Client: My target is a DUF1254 domain-containing protein from Notoacmeibacter: MRPGLSALIVLAAGSATMPAHASCSQGRAIYHTPISRTELAFVTPEDAAAKTHEVDVRLGALESRAYINPSADLNQPVMTLPYQCPEDDLTEADLDACILYRGVVYALSAGETLRTLPDADKAAATQILLPNFSASLYGNPVLDAIEADGKQGDIFTLSGCGDE

My starting nanobody, numbered sequentially like the target, is: QVQLVESGGGLVQPGGSLRLSCAASRSIYRFYSVGWYRQAPGKERESVASHYGFDYIYYADSVKGRFTISRDNAKNTVYLQMNSLKPEDTAVYYCTTRNLNTRETSWGQGTQVTVSS

Here is the predicted structure of the unmutated complex.
Amino acid sequence: MRPGLSALIVLAAGSATMPAHASCSQGRAIYHTPISRTELAFVTPEDAAAKTHEVDVRLGALESRAYINPSADLNQPVMTLPYQCPEDDLTEADLDACILYRGVVYALSAGETLRTLPDADKAAATQILLPNFSASLYGNPVLDAIEADGKQGDIFTLSGCGDE
Amino acid sequence: QVQLVESGGGLVQPGGSLRLSCAASRSIYRFYSVGWYRQAPGKERESVASHYGFDYIYYADSVKGRFTISRDNAKNTVYLQMNSLKPEDTAVYYCTTRNLNTRETSWGQGTQVTVSS
């Protein structure tokens, strides 16, 4: 006596809704984290041949331009986020003192593998990772003074695309 | 606001050398990048070499191994040493800077380099 075979088809919900940003270039990509209102907006670099990136960073009321440069030593591009650096009499020590964040930048593929950040003219990564970004900013007096959102994340998700 | 003055251009035979200088009116530590572009007659302006303030140096493939960018921070001066010059290096060479805070780009007026036998 065999019981009837009930085929229960469970449809796995595919979460891969293609956003309107599928054609966005890395040089115009806008990223957010779900934890805060921090925004990373990539800006097309003036010297595209050098394989650099520039990013407008908003941390609450703080706004600054981050720079991402290749590094042969680290085999990945490195972000440097300055803030309120002196315009005159800037020494190397003064430059180091005005850096809020320095770290390697990774692209993330579909929640699996770390990849190199695409060049500015290539399709934008769906996520980027800034290692230690949250920890580097924790307790920083500059951010305390501007009442930034208390939580920061290290993973940023593509959420928009700038014009031009 | 910042003024850039190039010098050191001229006429040189193939295989020769020139050293270009770019004197800035302000401290070069204020710049995210300082570098050299060139434009040959009838061609697009192209990047040659750039020194980025976080110890990154870029060279165009066409000049790697022949050109060396360097800087003298005390004199606010950037140099381009050009060795083993070829006729295709003939161009007007421009010094450029990019301000660290404002993104503003400044350009010199250019210096002519002519490589001809």

Consultant: All structures and binding outcomes here are computed, not measured.

Client: Binder Ser33 has no lasting contact with the target. How does S33R affect complex formation?

Consultant: Complex formation is predicted to be favoured. Arg33 forms a salt bridge with target Glu46, probably reaching a charge that serine cannot. Binder Gly53 also gains a backbone hydrogen bond to target Asn69. This mutant becomes the baseline.

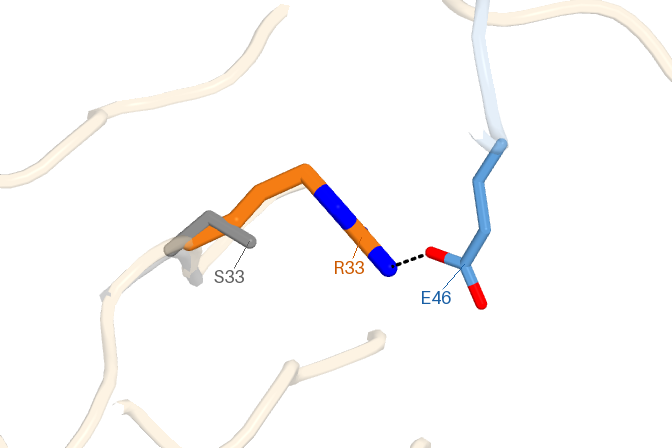
S33R beside target Glu46, with the old side chain gray, the new one orange and target residues blue. Dashes in these pictures mark polar contacts in a single prediction; the text counts only contacts that most of the models share.

Client: Binder Arg33 pairs with target Glu46, and Asn101 hydrogen-bonds to target Cys85's backbone. Gain, loss or no change from R33P+N101R?

Consultant: A large predicted loss. Arg101 pairs with target Glu87, but Pro33 disengages and the binder shifts. Losing the Glu46 bridge is a likely cause, though the edits come together.

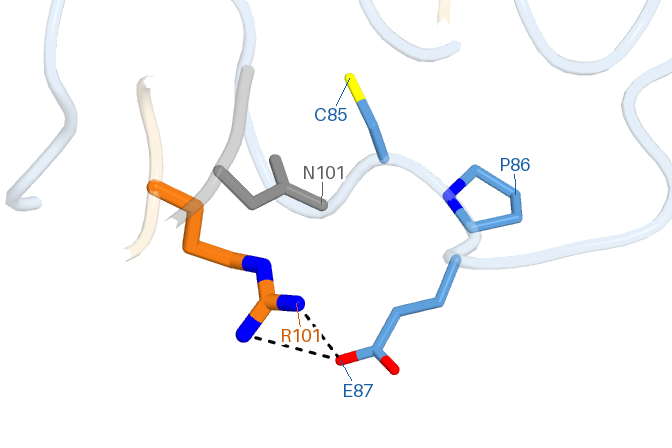
N101R beside target Cys85, Pro86 and Glu87.

Client: True or false: R33Y, replacing that same partner of target Glu46, would boost affinity.

Consultant: False; predicted affinity falls steeply. Tyr33 finds no steady partner and the pose moves. A long side chain is apparently not enough without the positive charge.

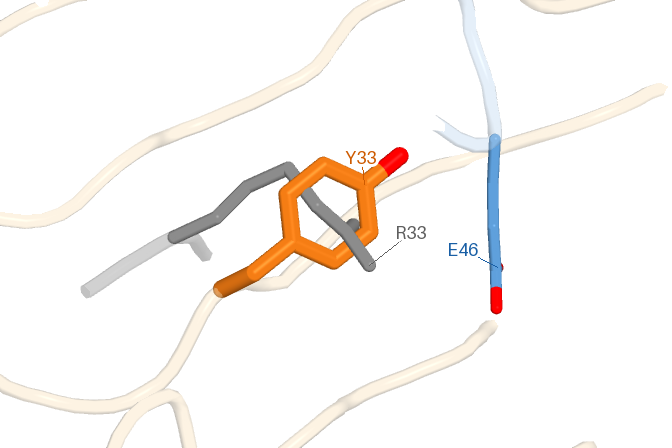
R33Y beside target Glu46.

Client: Binder Tyr52 touches target Ala50 and Thr52, and Phe54 lies against target Tyr67, Thr80, Leu95 and Ile99. I need something at least as good as the baseline. Does Y52S+F54S clear that bar?

Consultant: No, it is predicted to fall far short. In a shifted pose, Ser52 touches target Asn69 and Ser54 loses contact. Serines are probably too small to replace the rings.

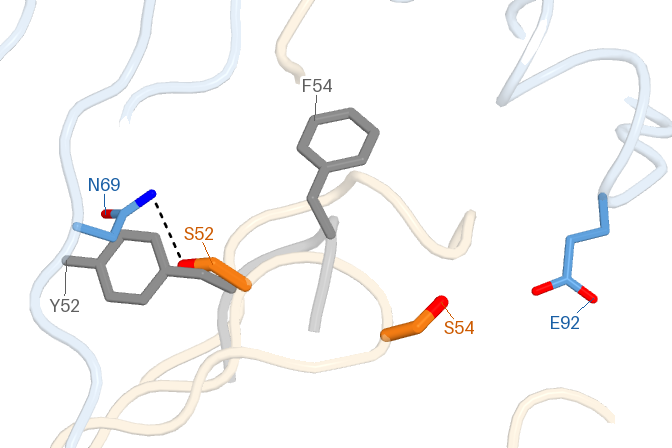
Y52S+F54S with target Asn69 and Glu92, the old binder overlaid on the new pose.

Client: Binder Arg30 hydrogen-bonds to target Glu87's backbone, Arg98 pairs with target Glu46 and Glu54, and Thr105 hydrogen-bonds to Glu46. Does R30Y+R98W+T105S disrupt association?

Consultant: Yes, modelled association is severely disrupted. The binder moves: Tyr30 meets target Leu90 and Leu95, Trp98 only grazes target Glu46 and Tyr67, and Ser105 is disengaged. Depriving the glutamates of partners probably outweighs the new packing.

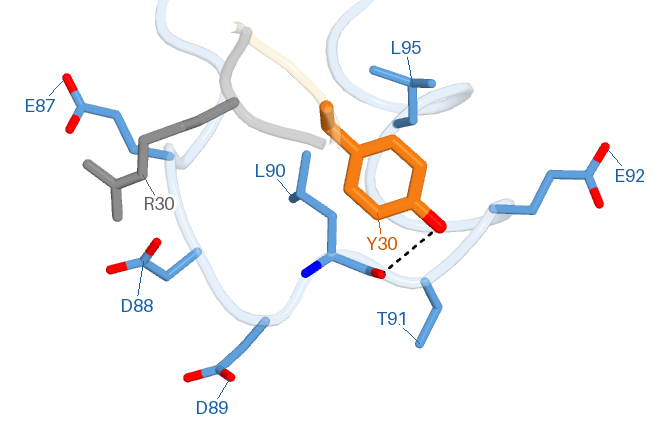
R30Y beside target Glu87, Leu90 and Leu95.

Client: Binder Tyr56 hydrogen-bonds to target Ala50's backbone and touches Thr52, Asn69 and Pro70. What about F54Q+Y56V+N101F, which also replaces partners of target Leu95 and Cys85?

Consultant: Complex formation is predicted to be strongly disfavoured. No reliable pose emerges, so contacts cannot explain it, though losing two packed rings may contribute.

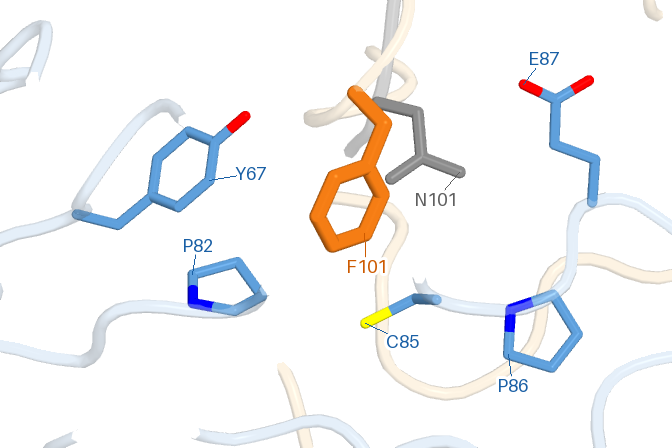
N101F overlaid on the earlier pose, near target Tyr67, Cys85 and Glu87.

Client: Gain, loss or no change from Y56R alone, replacing the tyrosine bonded to target Ala50?

Consultant: A large predicted loss. The binder's placement becomes uncertain. Arginine presumably cannot reproduce the ring's packing and hydrogen bond.

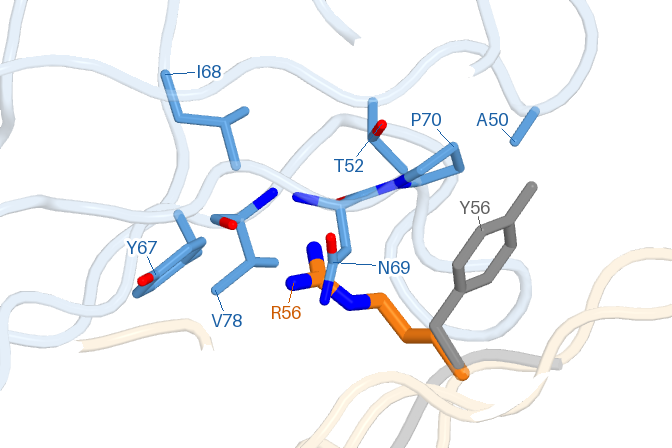
Y56R overlaid on the earlier pose, near target Ala50, Thr52, Asn69 and Pro70.

Client: Binder Tyr29 rests on target Leu90, Thr91 and Glu92, and Phe54 on the patch around target Leu95. True or false: Y29W+F54Y would boost affinity.

Consultant: False; computed affinity goes down. Trp29 keeps Leu90 and Glu92, Tyr54 keeps only Leu95, and binder Gly53 loses its hydrogen bond. The added hydroxyl may suit that largely nonpolar patch poorly.

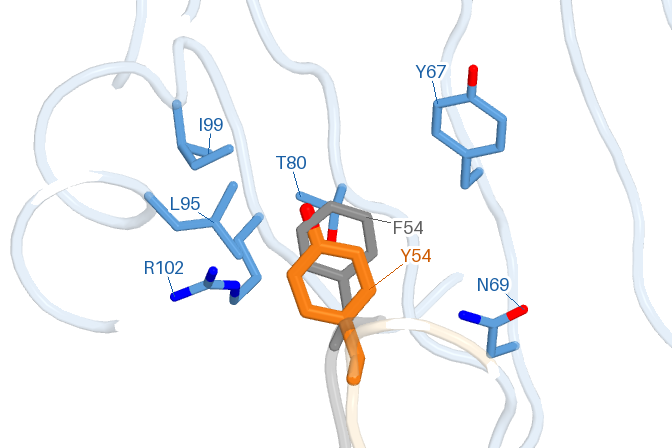
F54Y beside target Tyr67, Thr80, Leu95 and Ile99.

Client: Binder Tyr52 and Tyr58 both touch target Ala50, and Asn101 bonds to target Cys85. Does Y52F+Y58L+N101L at least match the baseline?

Consultant: No, it is predicted to fall far short. Each edit removes a hydrogen-bonding group, but without a dependable pose the cause stays open.

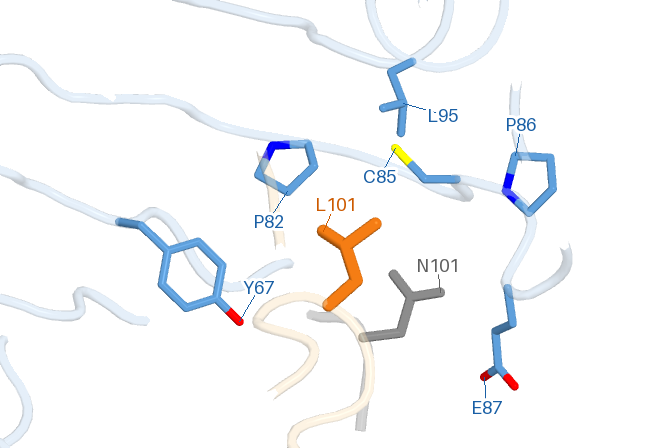
N101L near target Pro82, Cys85 and Glu87.

Client: Does Y29Q+F54W, changing the rings on target Leu90 and Leu95, disrupt association?

Consultant: No, predicted association is about the same, and the baseline stays. Gln29 touches Leu90 and hydrogen-bonds to its backbone, while Trp54 lies against target Tyr67 and Thr80. These contacts may make up for those lost.

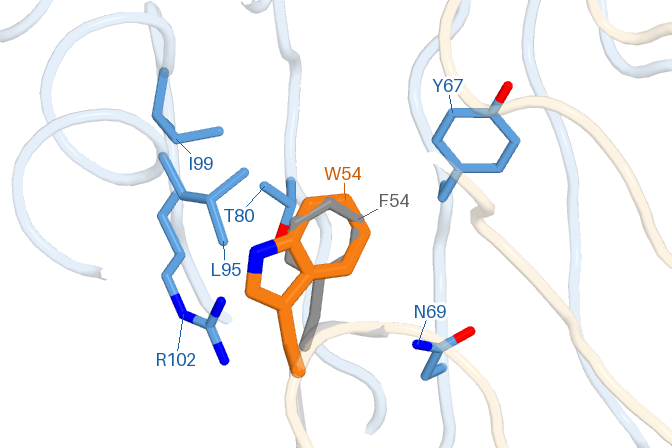
F54W beside target Tyr67, Thr80 and Leu95.

Client: Binder Arg30 bonds to target Glu87's backbone, while Tyr32 touches target Tyr67 and hydrogen-bonds to Asn69. How does R30K+Y32E affect complex formation?

Consultant: It is predicted to be strongly disfavoured. Lys30 pairs with target Glu92, but Glu32 has no partner. Trading a packed ring for a negative charge probably suits this acidic surface badly.

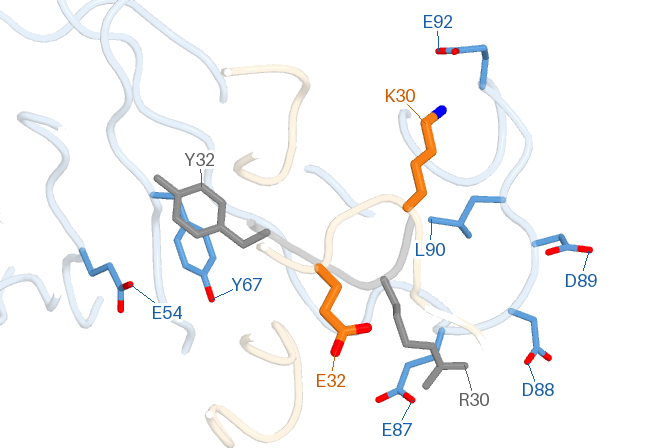
R30K+Y32E with target Glu54, Tyr67, Glu87 and Glu92.

Client: Binder Arg30 and Asn101 bond to the target backbone at Glu87 and Cys85, respectively. Gain, loss or no change from R30S+N101R?

Consultant: A predicted gain, and both edits join the baseline. Ser30 hydrogen-bonds to the backbone of target Asp89 and Leu90, while Arg101 forms a salt bridge with Glu87. Together they seem to fit this loop better, which points to Pro33 as the problem in R33P+N101R.

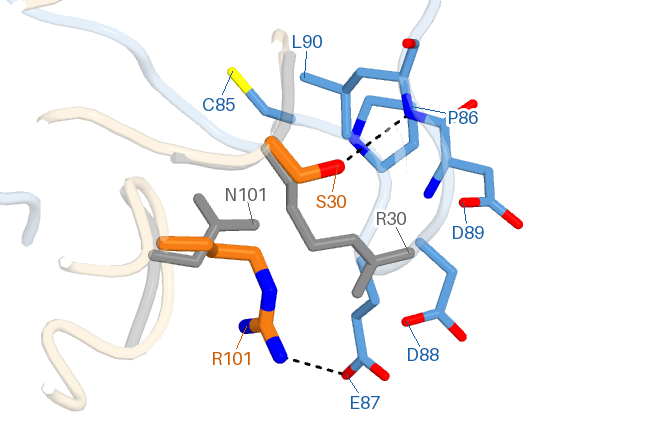
R30S+N101R along the target loop from Cys85 to Leu90.

Client: Binder Tyr32 touches target Tyr67 and Asn69, and Leu100 touches target Tyr67 and Pro82. True or false: Y32R+L100Q would boost affinity.

Consultant: False; predicted affinity drops sharply. Arg32 merely brushes target Glu87, and Gln100 still meets Tyr67 but loses a backbone hydrogen bond to it. Position 32 may need its ring more than either charge.

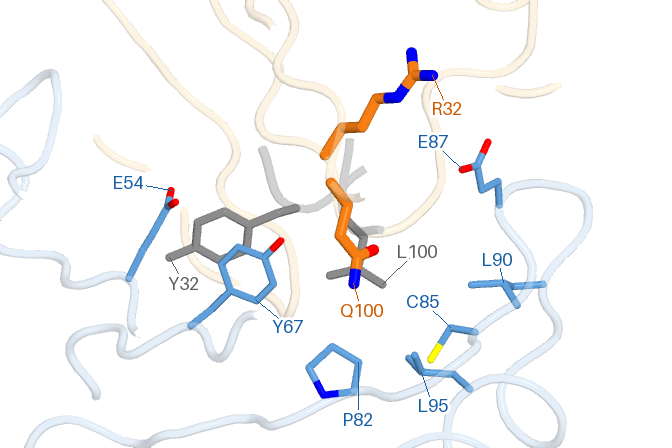
Y32R+L100Q with target Tyr67, Pro82 and Glu87.

Client: Binder Tyr32, Tyr52 and Tyr56 together cover target Ala50, Thr52, Tyr67, Asn69 and Pro70. Is Y32N+Y52L+Y56R at least as good as the baseline?

Consultant: No, it is predicted to fall far below. This mutant has no trustworthy placement, plausibly because so much aromatic packing disappears.

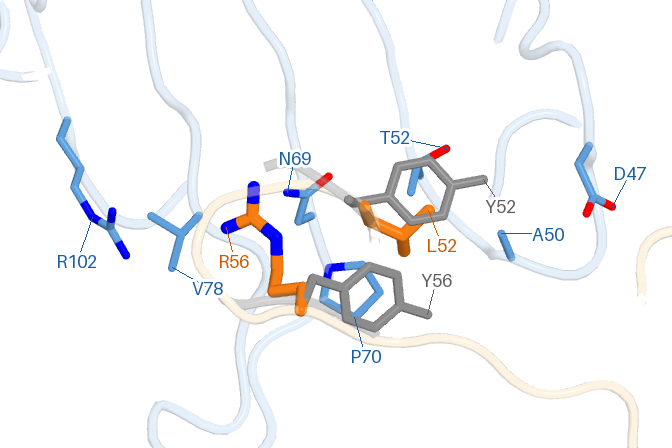
Y52L+Y56R overlaid on the earlier pose, near target Ala50, Thr52 and Asn69.

Client: Binder Tyr29 lies against target Leu90, Thr91 and Glu92, now also hydrogen-bonding to Glu92. Does Y29K disrupt association?

Consultant: Yes, severely, in the prediction. Lys29 touches target Asp89 and makes a backbone hydrogen bond with Leu90, but binder Ser27 and Ser30 lose their bonds to that loop. Lysine may unsettle its neighbours.

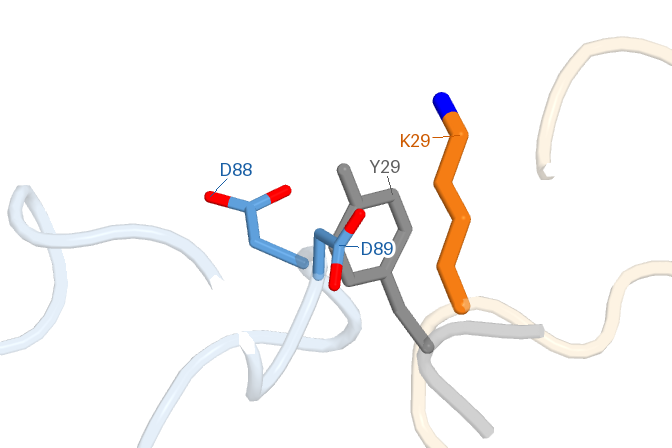
Y29K with target Asp88 and Asp89, the old binder overlaid on the new pose.

Client: Binder Arg33 and Thr105 both engage target Glu46, while Ile57 has no regular partner. What does R33P+I57E+T105S do to complex formation?

Consultant: It is predicted to be strongly disfavoured. There is no convincing pose to inspect, but the result fits the other losses on replacing Arg33.

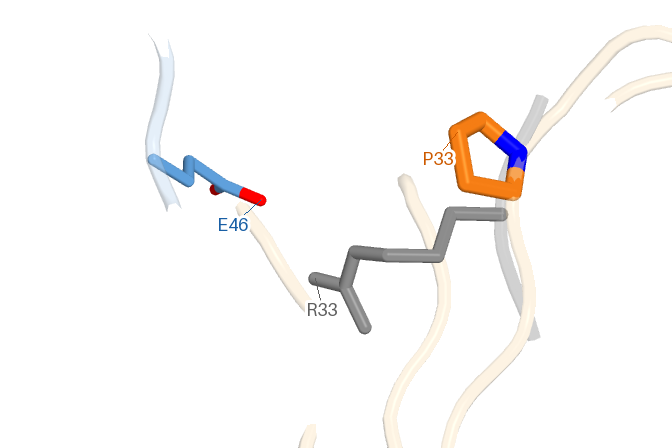
R33P overlaid on the earlier pose, near target Glu46.

Client: Binder Gly53's backbone bonds to target Asn69, while Asp55 and Glu104 make no lasting contact. Gain, loss or no change from G53I+D55M+E104K?

Consultant: A predicted gain, making this the baseline. Ile53 meets target Leu95, Met55 skims target Pro70 and Arg102, and Lys104 stays unengaged. Added nonpolar packing and less negative charge could both help, but no edit is isolated.

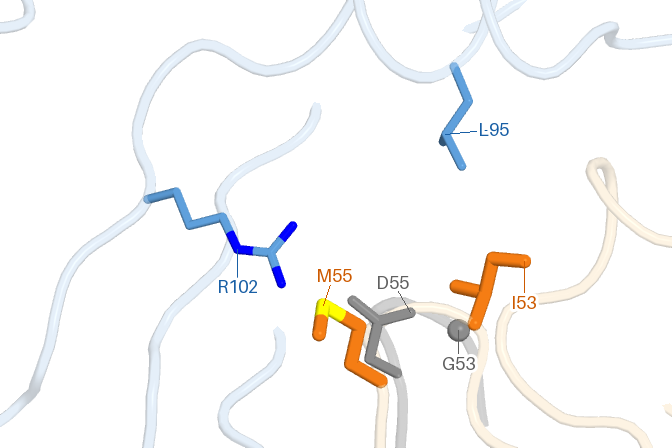
G53I+D55M beside target Leu95 and Arg102.

Client: Which design is best overall?

Consultant: The mutant carrying R30S+S33R+G53I+D55M+N101R+E104K, predicted to bind far better than the start: QVQLVESGGGLVQPGGSLRLSCAASRSIYSFYRVGWYRQAPGKERESVASHYIFMYIYYADSVKGRFTISRDNAKNTVYLQMNSLKPEDTAVYYCTTRNLRTRKTSWGQGTQVTVSS

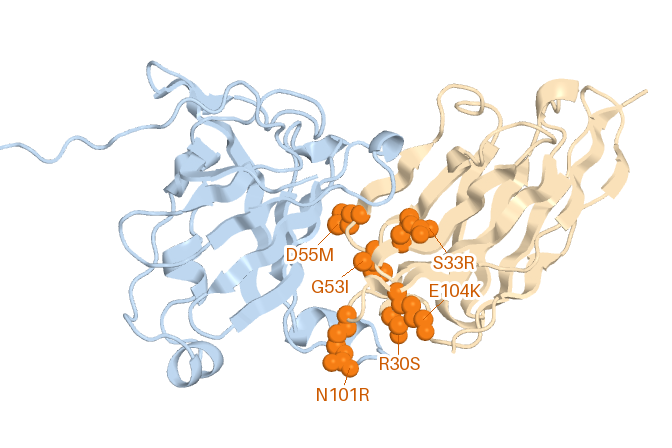
The final complex, target pale blue and binder pale orange, with side chains that differ from the start as orange spheres.

Client: What does this target want from a binder?

Consultant: The predictions favour well-placed positive charges: binder Arg33 at target Glu46, the clearest single gain, Arg98 at Glu46 and Glu54, and Arg101 at Glu87. They also favour binder tyrosines at 32, 52 and especially 56, covering the surface around target Ala50 and Asn69, with nonpolar Ile53 and Phe54 against target Leu95. Binder Tyr29 and a small, polar Ser30 suit the loop around target Leu90, although Y29Q+F54W is tolerated.

The predictions argue against replacing Arg33, shrinking the central rings or adding charge indiscriminately. Despite the acidic surface, Y29K and Y56R each cost much of the modelled binding.